Side-chain changes in a nanobody modelled against arsenate reductase

The target was a bacterial arsenate reductase, with the sequence: MTVKKSPKRKRSARARARRVQFLHKPGCTTCTKARDFMERRGYQLQYRDLWKEPLSAAELEKLIGTRDHGEFLNTHSEVYREKKLAENPPTRREAVRMMAKEPGLIRRPLIVAGGRVVLGFDEKGMARLF

The starting nanobody, numbered sequentially along its chain, was: QVKLEESGGGLVQAGGSLRLSCAASGSTSSIDLMGWFRQAPGKEREFVADIELLLDTTYYADSVKGRFTIYRDNYKNTVYLQMNSLKPEDTAVYYCNAFNYETGTDYWGQGTQVTVSS

Predicted starting complex, target first:
């Protein structure tokens, strides 16, 4: 049974439904662009600074889900280059361990709404969140 | 279908504490957020706190920050609201809410009365 939106009084729930988790590094240019894009569209961003509150391995496993872990790797990071990850792609287990230890290895921002995750500045993904 | 059962309401003096519980049953795998709203007589229902179930990320209304804590039990589909430093202004019926982002669907409990005396 689908519930039509108009029969329900959803003011508070609608405002909450546009609230998303914004996992970022403050001051990062890509994060700033994504923030501005989302705020212009009326999204309310709940921030998590990945350096102050790093993602655990368990949290990363939940975020990656059935997706390819390689999509979560920041290929522009110093860690990615130092460990030669382009030449030696890590297994999922290895990638999760490295990302939990080194927040810079994680693509940012990560924008989370329920089971949906948008990686980096992805206008199409951000526009389709809700 | 999701069913929510609240408990833990009651009468307490100002400055006191209560812990509300909300147990979810049914099709719970589709729930993204669980939380609490409250409604005082003659007022609109207002948001209190919620927890996002993927990462356990919490959010609080300004009026309750620092006094209320939301958390959940990983072994059960149960969310708790620890309410400390209660004020008469906190008097309301407290409703458990569960929400699905994809469908935009809200589920509500029956409510539990919290009364804070001066």
């Amino acid at each position: 049974m689908t519930v039509k939106k108009s029969p329900k009084r959803k003011r508070s729930a609608r405002a909450r439904a546009r609230r998303v988790q914004f996992l970022h590094k403050p001051g990062c240019t890509t994060c700033t662009k994504a923030r501005d894009f989302m705020e212009r569209r009326g999204y309310q961003l709940q921030y998590r600074d990945l350096w102050k509150e790093p993602l655990s391995a368990a949290e990363l496993e939940k975020l990656i889900g059935t997706r390819d872990h390689g999509e979560f790797l920041n290929t522009h990071s110093e860690v990615y280059r130092e460990k030669k990850l382009a030449e030696n792609p890590p297994t999922r287990r290895e990638a999760v361990r490295m990302m939990a230890k080194e927040p810079g290895l994680i693509r940012r921002p990560l924008i989370v709404a329920g089971g949906r995750v948008v990686l980096g500045f992805d206008e199409k993904g951000m526009a389709r969140l809700f | 279908q999701v069913k929510l059962e609240e408990s833990g309401g009651g009468l307490v003096q100002a400055g006191g504490s209560l812990r509300l519980s909300c147990a979810a049953s049914g099709s719970t795998s589709s729930i993204d957020l669980m939380g609490w709203f409250r409604q005082a007589p003659g007022k609109e229902r207002e948001f209190v706190a919620d927890i996002e179930l993927l990462l356990d990320t919490t959010y609080y209304a300004d009026s309750v920050k620092g006094r209320f804590t939301i958390y959940r039990d990983n072994y059960k589909n149960t969310v708790y609201l620890q309410m400390n430093s209660l004020k008469p202004e906190d008097t309301a019926v407290y409703y458990c809410n569960a929400f699905n982002y994809e469908t935009g669907t809200d589920y509500w409990g029956q409510g539990t009365q919290v009364t804070v005396s001066s």

All structures and binding outcomes were predicted by computer, and none was measured.

The first design changed threonine 58 to leucine in CDR2 and aspartate 106 to tyrosine in CDR3. Thr58 had made a backbone hydrogen bond to target Gln46, and Asp106 a salt bridge to target Arg16. The pair was predicted to destabilize the complex and was not kept. The nanobody shifted, Leu58 had no stable contact, and Tyr106 lay against target Ala13, hydrogen bonding to its backbone. Either lost interaction may have contributed.

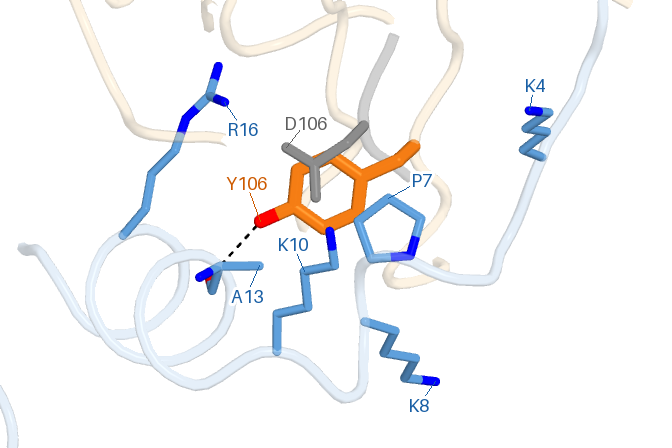
Aspartate 106 to tyrosine near target Ala13 and Arg16, with the old side chain gray, the new one orange and target residues blue. Here and below, any dashes link polar atoms that lie close in one sampled model; the text follows the consensus of the predictions, so the two can differ.

Phenylalanine 99 to leucine altered a CDR3 residue resting on Arg16 and Ala17 of a target helix. This change tended to leave predicted binding alone, so the starting sequence remained the working design. Leu99 only grazed Arg16, and binder Tyr101 lost its hydrogen bond to the target backbone, suggesting that neither contact was critical.

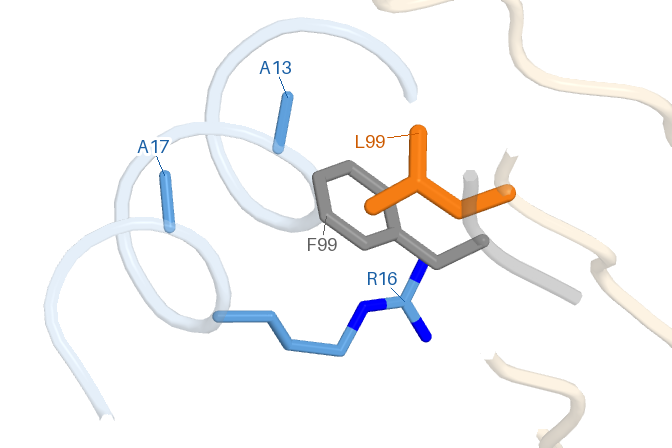
Phenylalanine 99 to leucine beside target Ala13, Arg16 and Ala17.

The next design combined leucine 55 to arginine, threonine 57 to asparagine and tyrosine 101 to leucine. In CDR2, Leu55 had touched target Glu59 and Leu63, and Thr57 had hydrogen bonded to target Gln21. Tyr101 had covered target Ala17, Ala113, Gly114 and Phe130 and hydrogen bonded to the Arg19 backbone. With these changes, the modelled complex was far weaker, and they were discarded. No reliable binding arrangement emerged to show which was responsible.

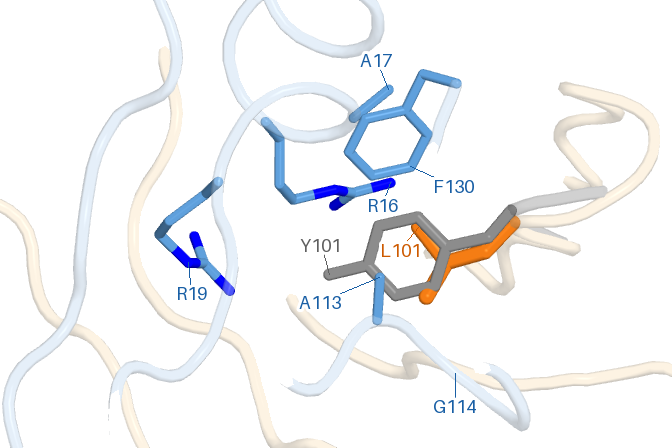
Tyrosine 101 to leucine, overlaid on the earlier pose, near target Ala17, Ala113 and Phe130.

Within CDR3, tyrosine 101 to asparagine was joined by glycine 104 to tyrosine and threonine 105 to tyrosine, at positions without lasting target contacts. The set was predicted to destabilize the complex and was dropped. In a shifted pose, Tyr104 met target Ala17 and Phe130 and Tyr105 met target Lys5, while Asn101 only skimmed the old ring's site. The added rings perhaps could not compensate for a small polar residue on this largely nonpolar patch.

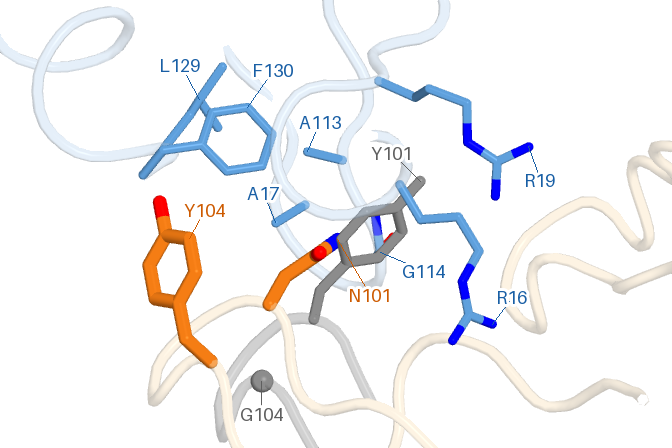
Tyrosine 101 to asparagine and glycine 104 to tyrosine near target Ala17, Ala113 and Phe130.

Aspartate 32 to glutamate, at a CDR1 position touching target Gly114, was paired with tyrosine 101 to leucine. This combination tended to worsen predicted binding greatly and was rejected. Glu32 still touched Gly114, but Leu101 scarcely reached the surrounding target surface and lacked the backbone hydrogen bond. Leucine was probably too short, although its effect was not isolated.

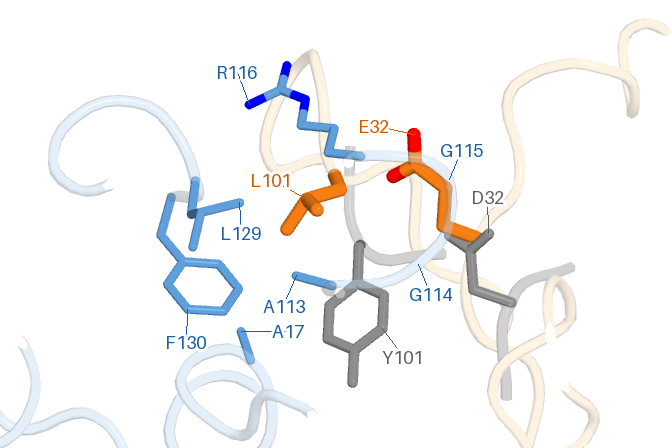
Tyrosine 101 to leucine and aspartate 32 to glutamate near target Ala113, Gly114 and Arg116.

Leucine 33 to aspartate, in CDR1 against target Arg16, was combined with tyrosine 101 to glycine. When both were introduced, the predicted complex was much weaker, and neither was retained. The nanobody could not be placed with confidence. Glycine would leave the patch under Tyr101 uncovered, though the new charge may also have mattered.

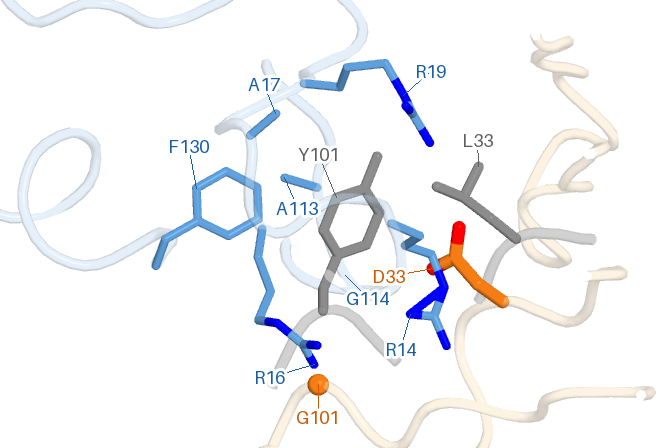
Tyrosine 101 to glycine and leucine 33 to aspartate near target Arg16, Ala17 and Phe130.

Another design carried leucine 55 to arginine, tyrosine 59 to glutamine and phenylalanine 99 to glycine. The old residues had lain against target Glu59 and Leu63, Arg19, and Arg16 and Ala17, respectively. The changes were predicted to destabilize the complex severely and were abandoned. No dependable pose was found, possibly because nonpolar surface was lost from both CDR2 and CDR3.

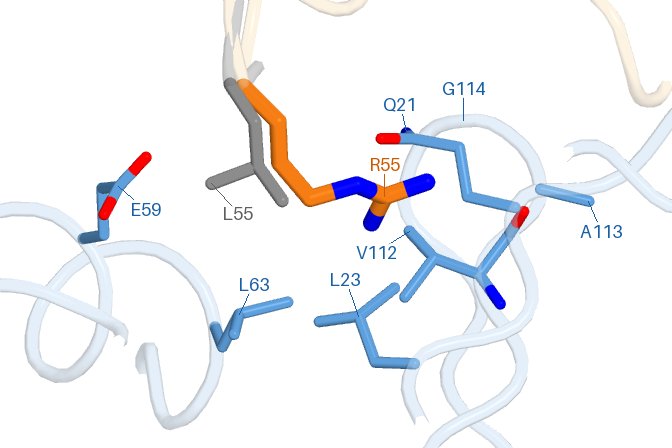
Leucine 55 to arginine, overlaid on the earlier pose, near target Leu23, Glu59 and Leu63.

Threonine 58 to valine altered the residue whose backbone bonded to Gln46 on a target strand. It tended to leave modelled binding as it was and was not adopted. Val58 kept the hydrogen bond, presumably because valine has threonine's shape and the bond needed no side-chain hydroxyl.

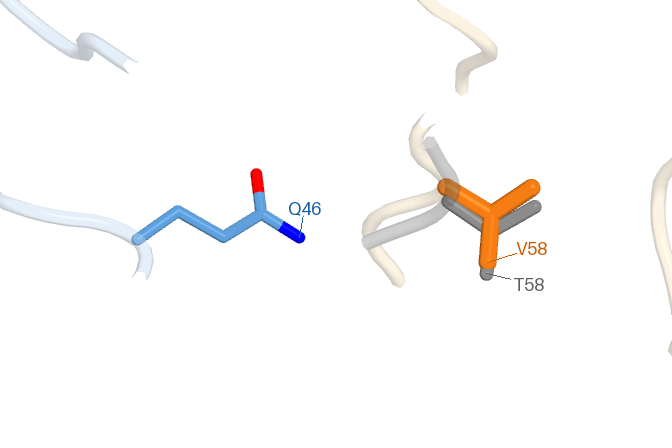
Threonine 58 to valine beside target Gln46.

Leucine 55 to phenylalanine, threonine 58 to methionine and aspartate 106 to tyrosine altered residues contacting target Glu59 and Leu63, Gln46, and Arg16, respectively. With all three, the computed complex was far weaker, and the working design stood. The pose was uncertain; each replacement was larger, so crowding was plausible but unproven.

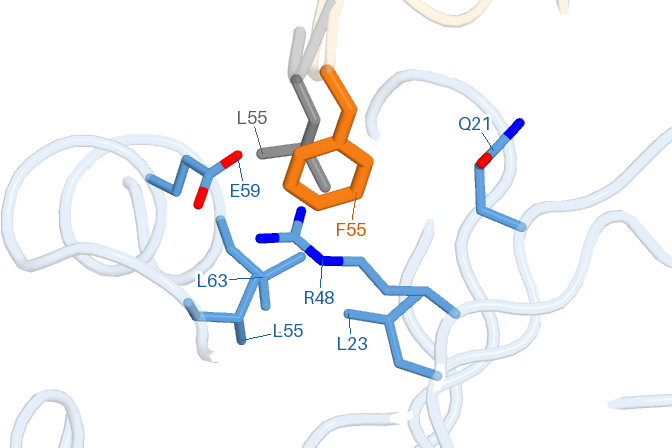
Leucine 55 to phenylalanine near target Leu23, Glu59 and Leu63.

Glutamate 52 to glutamine, tyrosine 101 to phenylalanine and aspartate 106 to glutamate were tested together. Glu52, in CDR2, had hydrogen bonded to target Gln21, Tyr101 to the target Arg19 backbone, and Asp106 had paired with target Arg16. The set was predicted to stabilize the complex and became the working design. Gln52 kept its bond and also packed against Gln21, Phe101 lay on target Ala113, Gly114 and Phe130, and Glu106 only brushed Arg16. The contacts did not clearly explain the gain, but the tyrosine hydroxyl appeared dispensable.

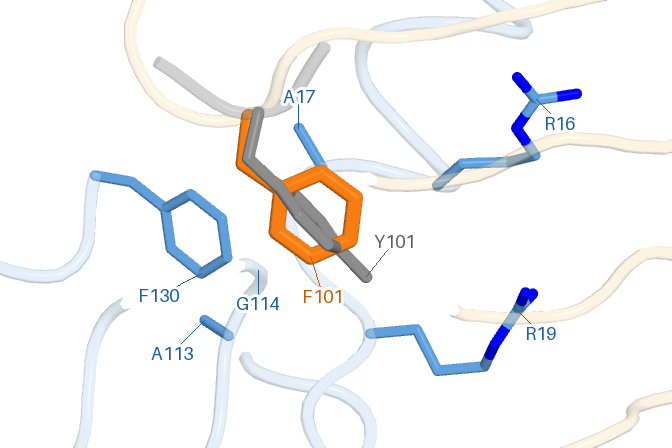
Tyrosine 101 to phenylalanine near target Ala113, Gly114 and Phe130.

Leucine 55 to tyrosine and phenylalanine 101 to asparagine then altered the contacts with target Glu59 and Leu63 and with the Ala113 patch. The pair tended to worsen predicted binding sharply and was set aside. No trustworthy pose resulted; excess bulk at 55, too little at 101, or both could have been the cause.

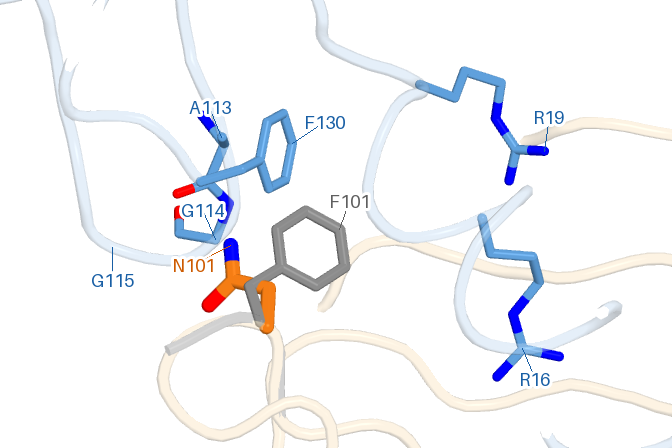
Phenylalanine 101 to asparagine, overlaid on the earlier pose, near target Ala113, Gly114 and Phe130.

Aspartate 50 to glutamate came with tyrosine 59 to asparagine and tyrosine 107 to asparagine. In CDR2, Asp50 had formed salt bridges with target Arg16 and Arg19, and Tyr59 had rested on Arg19 and Gln46; Tyr107, in CDR3, had no persistent contact. When these were introduced, the modelled complex was much weaker, and none was kept. The pose was unresolved, but a longer acid and a missing ring could both have disturbed the fit around Arg19.

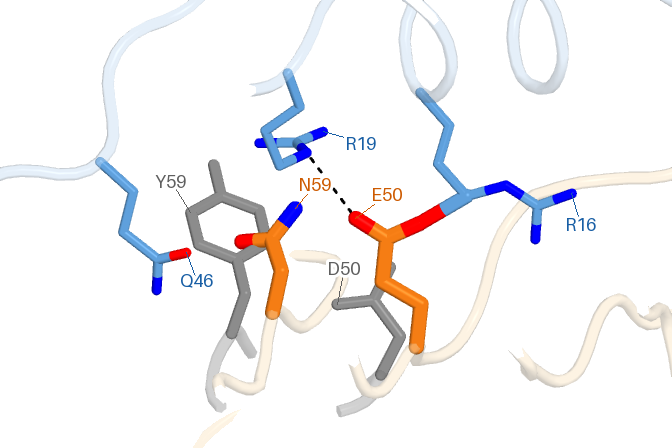
Aspartate 50 to glutamate and tyrosine 59 to asparagine near target Arg16, Arg19 and Gln46.

Tyrosine 59 to leucine tested the ring on target Arg19 and Gln46 by itself. It was predicted to destabilize the complex and was not carried forward. Leu59 touched Arg19 but no longer Gln46, suggesting that a broad ring spanned these strand residues better.

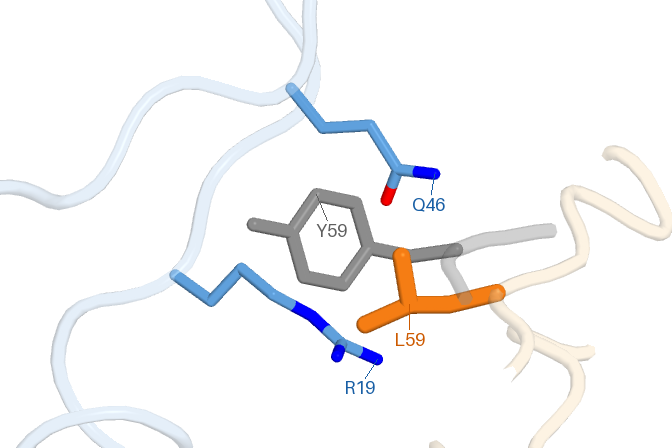
Tyrosine 59 to leucine beside target Arg19 and Gln46.

Phenylalanine 101 to arginine replaced the ring on target Ala113, Gly114 and Phe130. This tended to improve predicted binding and entered the working design. Arg101 packed against target Ala17, Ala113 and Phe130 and hydrogen bonded to the backbone of Ala17 and Arg19. Its long stem probably supplied the coverage that shorter residues lacked, while its tip could donate bonds to backbone carbonyls.

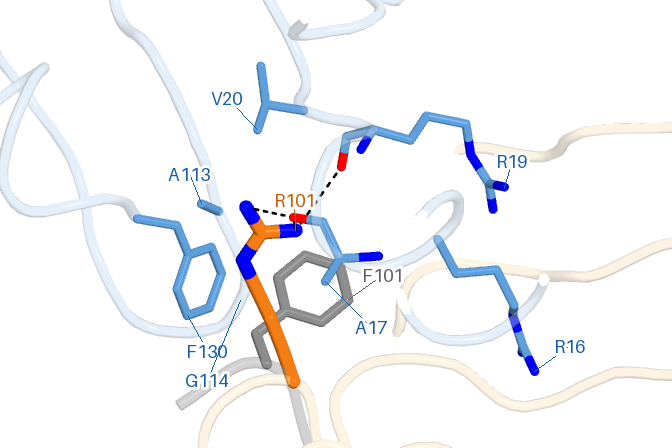
Phenylalanine 101 to arginine near target Ala17, Arg19, Ala113 and Phe130.

Phenylalanine 99 to leucine was revisited, with the ring now on target Ala13, Arg16 and Ala17. When it was introduced, the predicted complex was essentially no different, and Phe99 stayed. Leu99 contacted Arg16 and Ala17. Binder Phe47 and Glu106 gained contacts with the same helix, perhaps compensating, while Arg101 lost its bond to Ala17.

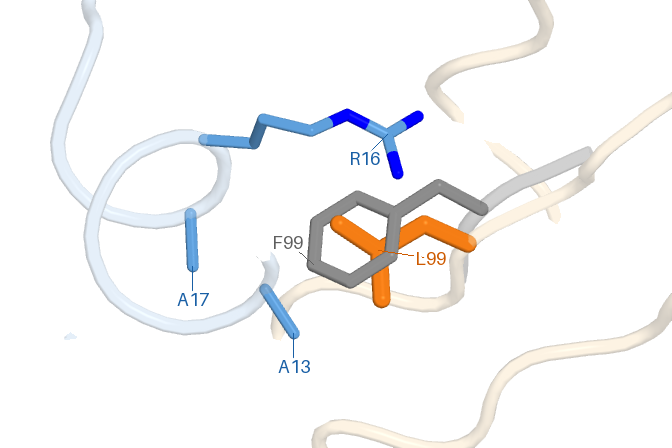
Phenylalanine 99 to leucine beside target Ala13, Arg16 and Ala17.

Leucine 55 to isoleucine reshaped the side chain against Glu59 and Leu63 of a target helix. It was predicted to destabilize the complex greatly and was rejected. Ile55 kept those contacts, added target Lys62 and made a backbone hydrogen bond to target Gln21, but binder Tyr59 and Arg101 lost bonds to target Gln44 and Ala17. Branching nearer the backbone may have displaced the loop, although the contacts hardly explained so large a loss.

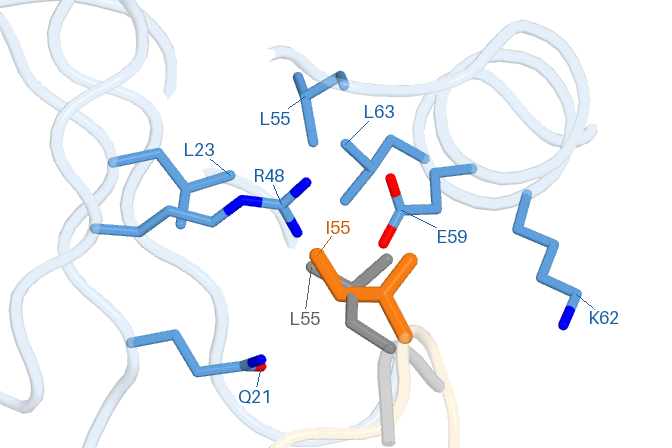
Leucine 55 to isoleucine near target Gln21, Glu59, Lys62 and Leu63.

Aspartate 32 to proline and tyrosine 59 to arginine altered residues touching target Gly114 and target Arg19, Gln44 and Gln46, respectively. Together they tended to worsen computed binding severely and were discarded. No credible pose was obtained. Proline may have distorted CDR1, or the new arginine may have been repelled by Arg19.

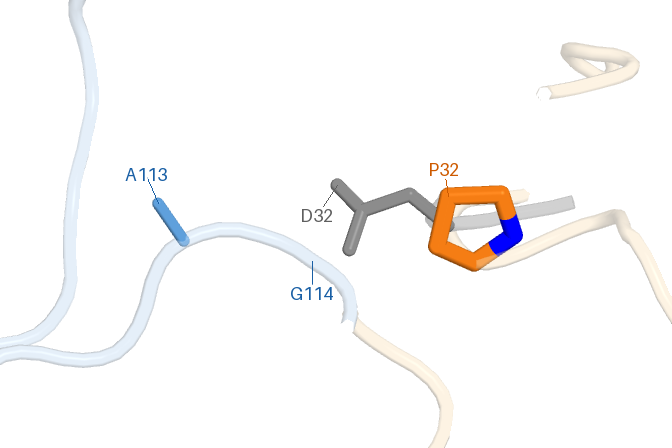
Aspartate 32 to proline, overlaid on the earlier pose, near target Ala113 and Gly114.

Leucine 33 to alanine was paired with glycine 104 to leucine. Leu33 had lain on target Arg16, and Gly104 had made a backbone hydrogen bond to target Lys5. With both changes, the predicted complex was tighter, and this became the working design. Ala33 hardly touched Arg16, Leu104 settled on target Ala13 and Arg14, and Arg101 exchanged its bond to the target Arg19 backbone for one to Leu129. Added helix packing was a plausible cause, but the changes were not separated.

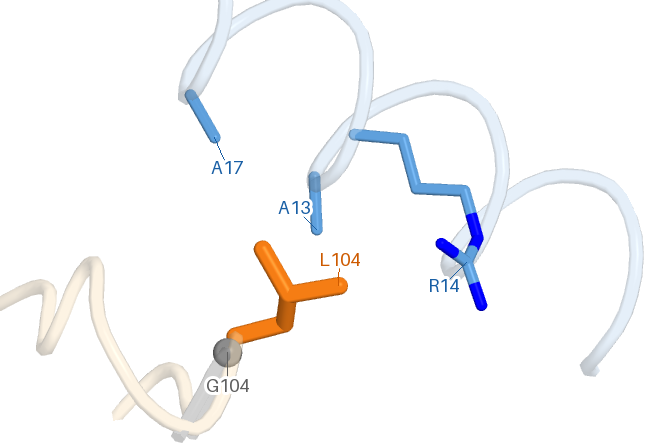
Glycine 104 to leucine beside target Ala13, Arg14 and Ala17.

That design was the best overall and was predicted to bind far better than the start, with a confidently modelled interface. It carried Ala33, Gln52, Arg101, Leu104 and Glu106: QVKLEESGGGLVQAGGSLRLSCAASGSTSSIDAMGWFRQAPGKEREFVADIQLLLDTTYYADSVKGRFTIYRDNYKNTVYLQMNSLKPEDTAVYYCNAFNRETLTEYWGQGTQVTVSS

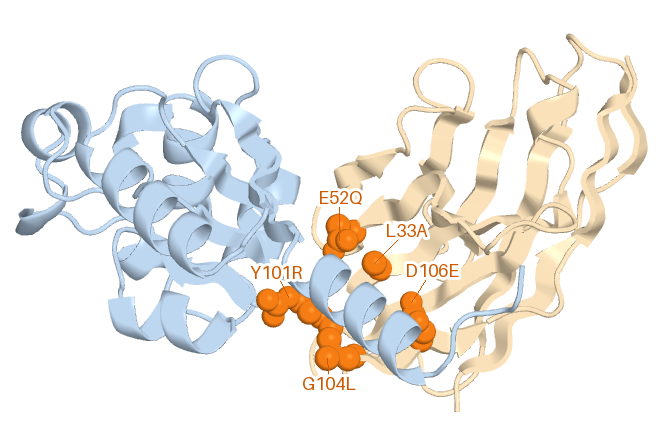
The final complex, with the target pale blue, the nanobody pale orange and side chains differing from the start as orange spheres.

Overall, the predictions favored a binder that met the target's basic residues with acids: Asp50 against Arg16 and Arg19, Glu106 against Arg16, Glu102 against Arg116 and framework Glu44 against Lys8, though these pairings were not tested singly. They favored nonpolar cover for the target helix from Ala13 to Ala17, with phenylalanine or leucine at binder position 99 and, less certainly, leucine at 104. Position 101 needed a large side chain over target Ala113, ideally arginine, which also bonded to the backbone. In CDR2, they favored leucine at 55 against target Glu59 and Leu63, tyrosine at 59 over target Arg19, and threonine or valine at 58 to keep the backbone bond to target Gln46. They argued against replacing Leu55, even with isoleucine, or removing the ring at 59, and, from combined changes only, against leucine, asparagine or glycine at 101 and tyrosine at 106.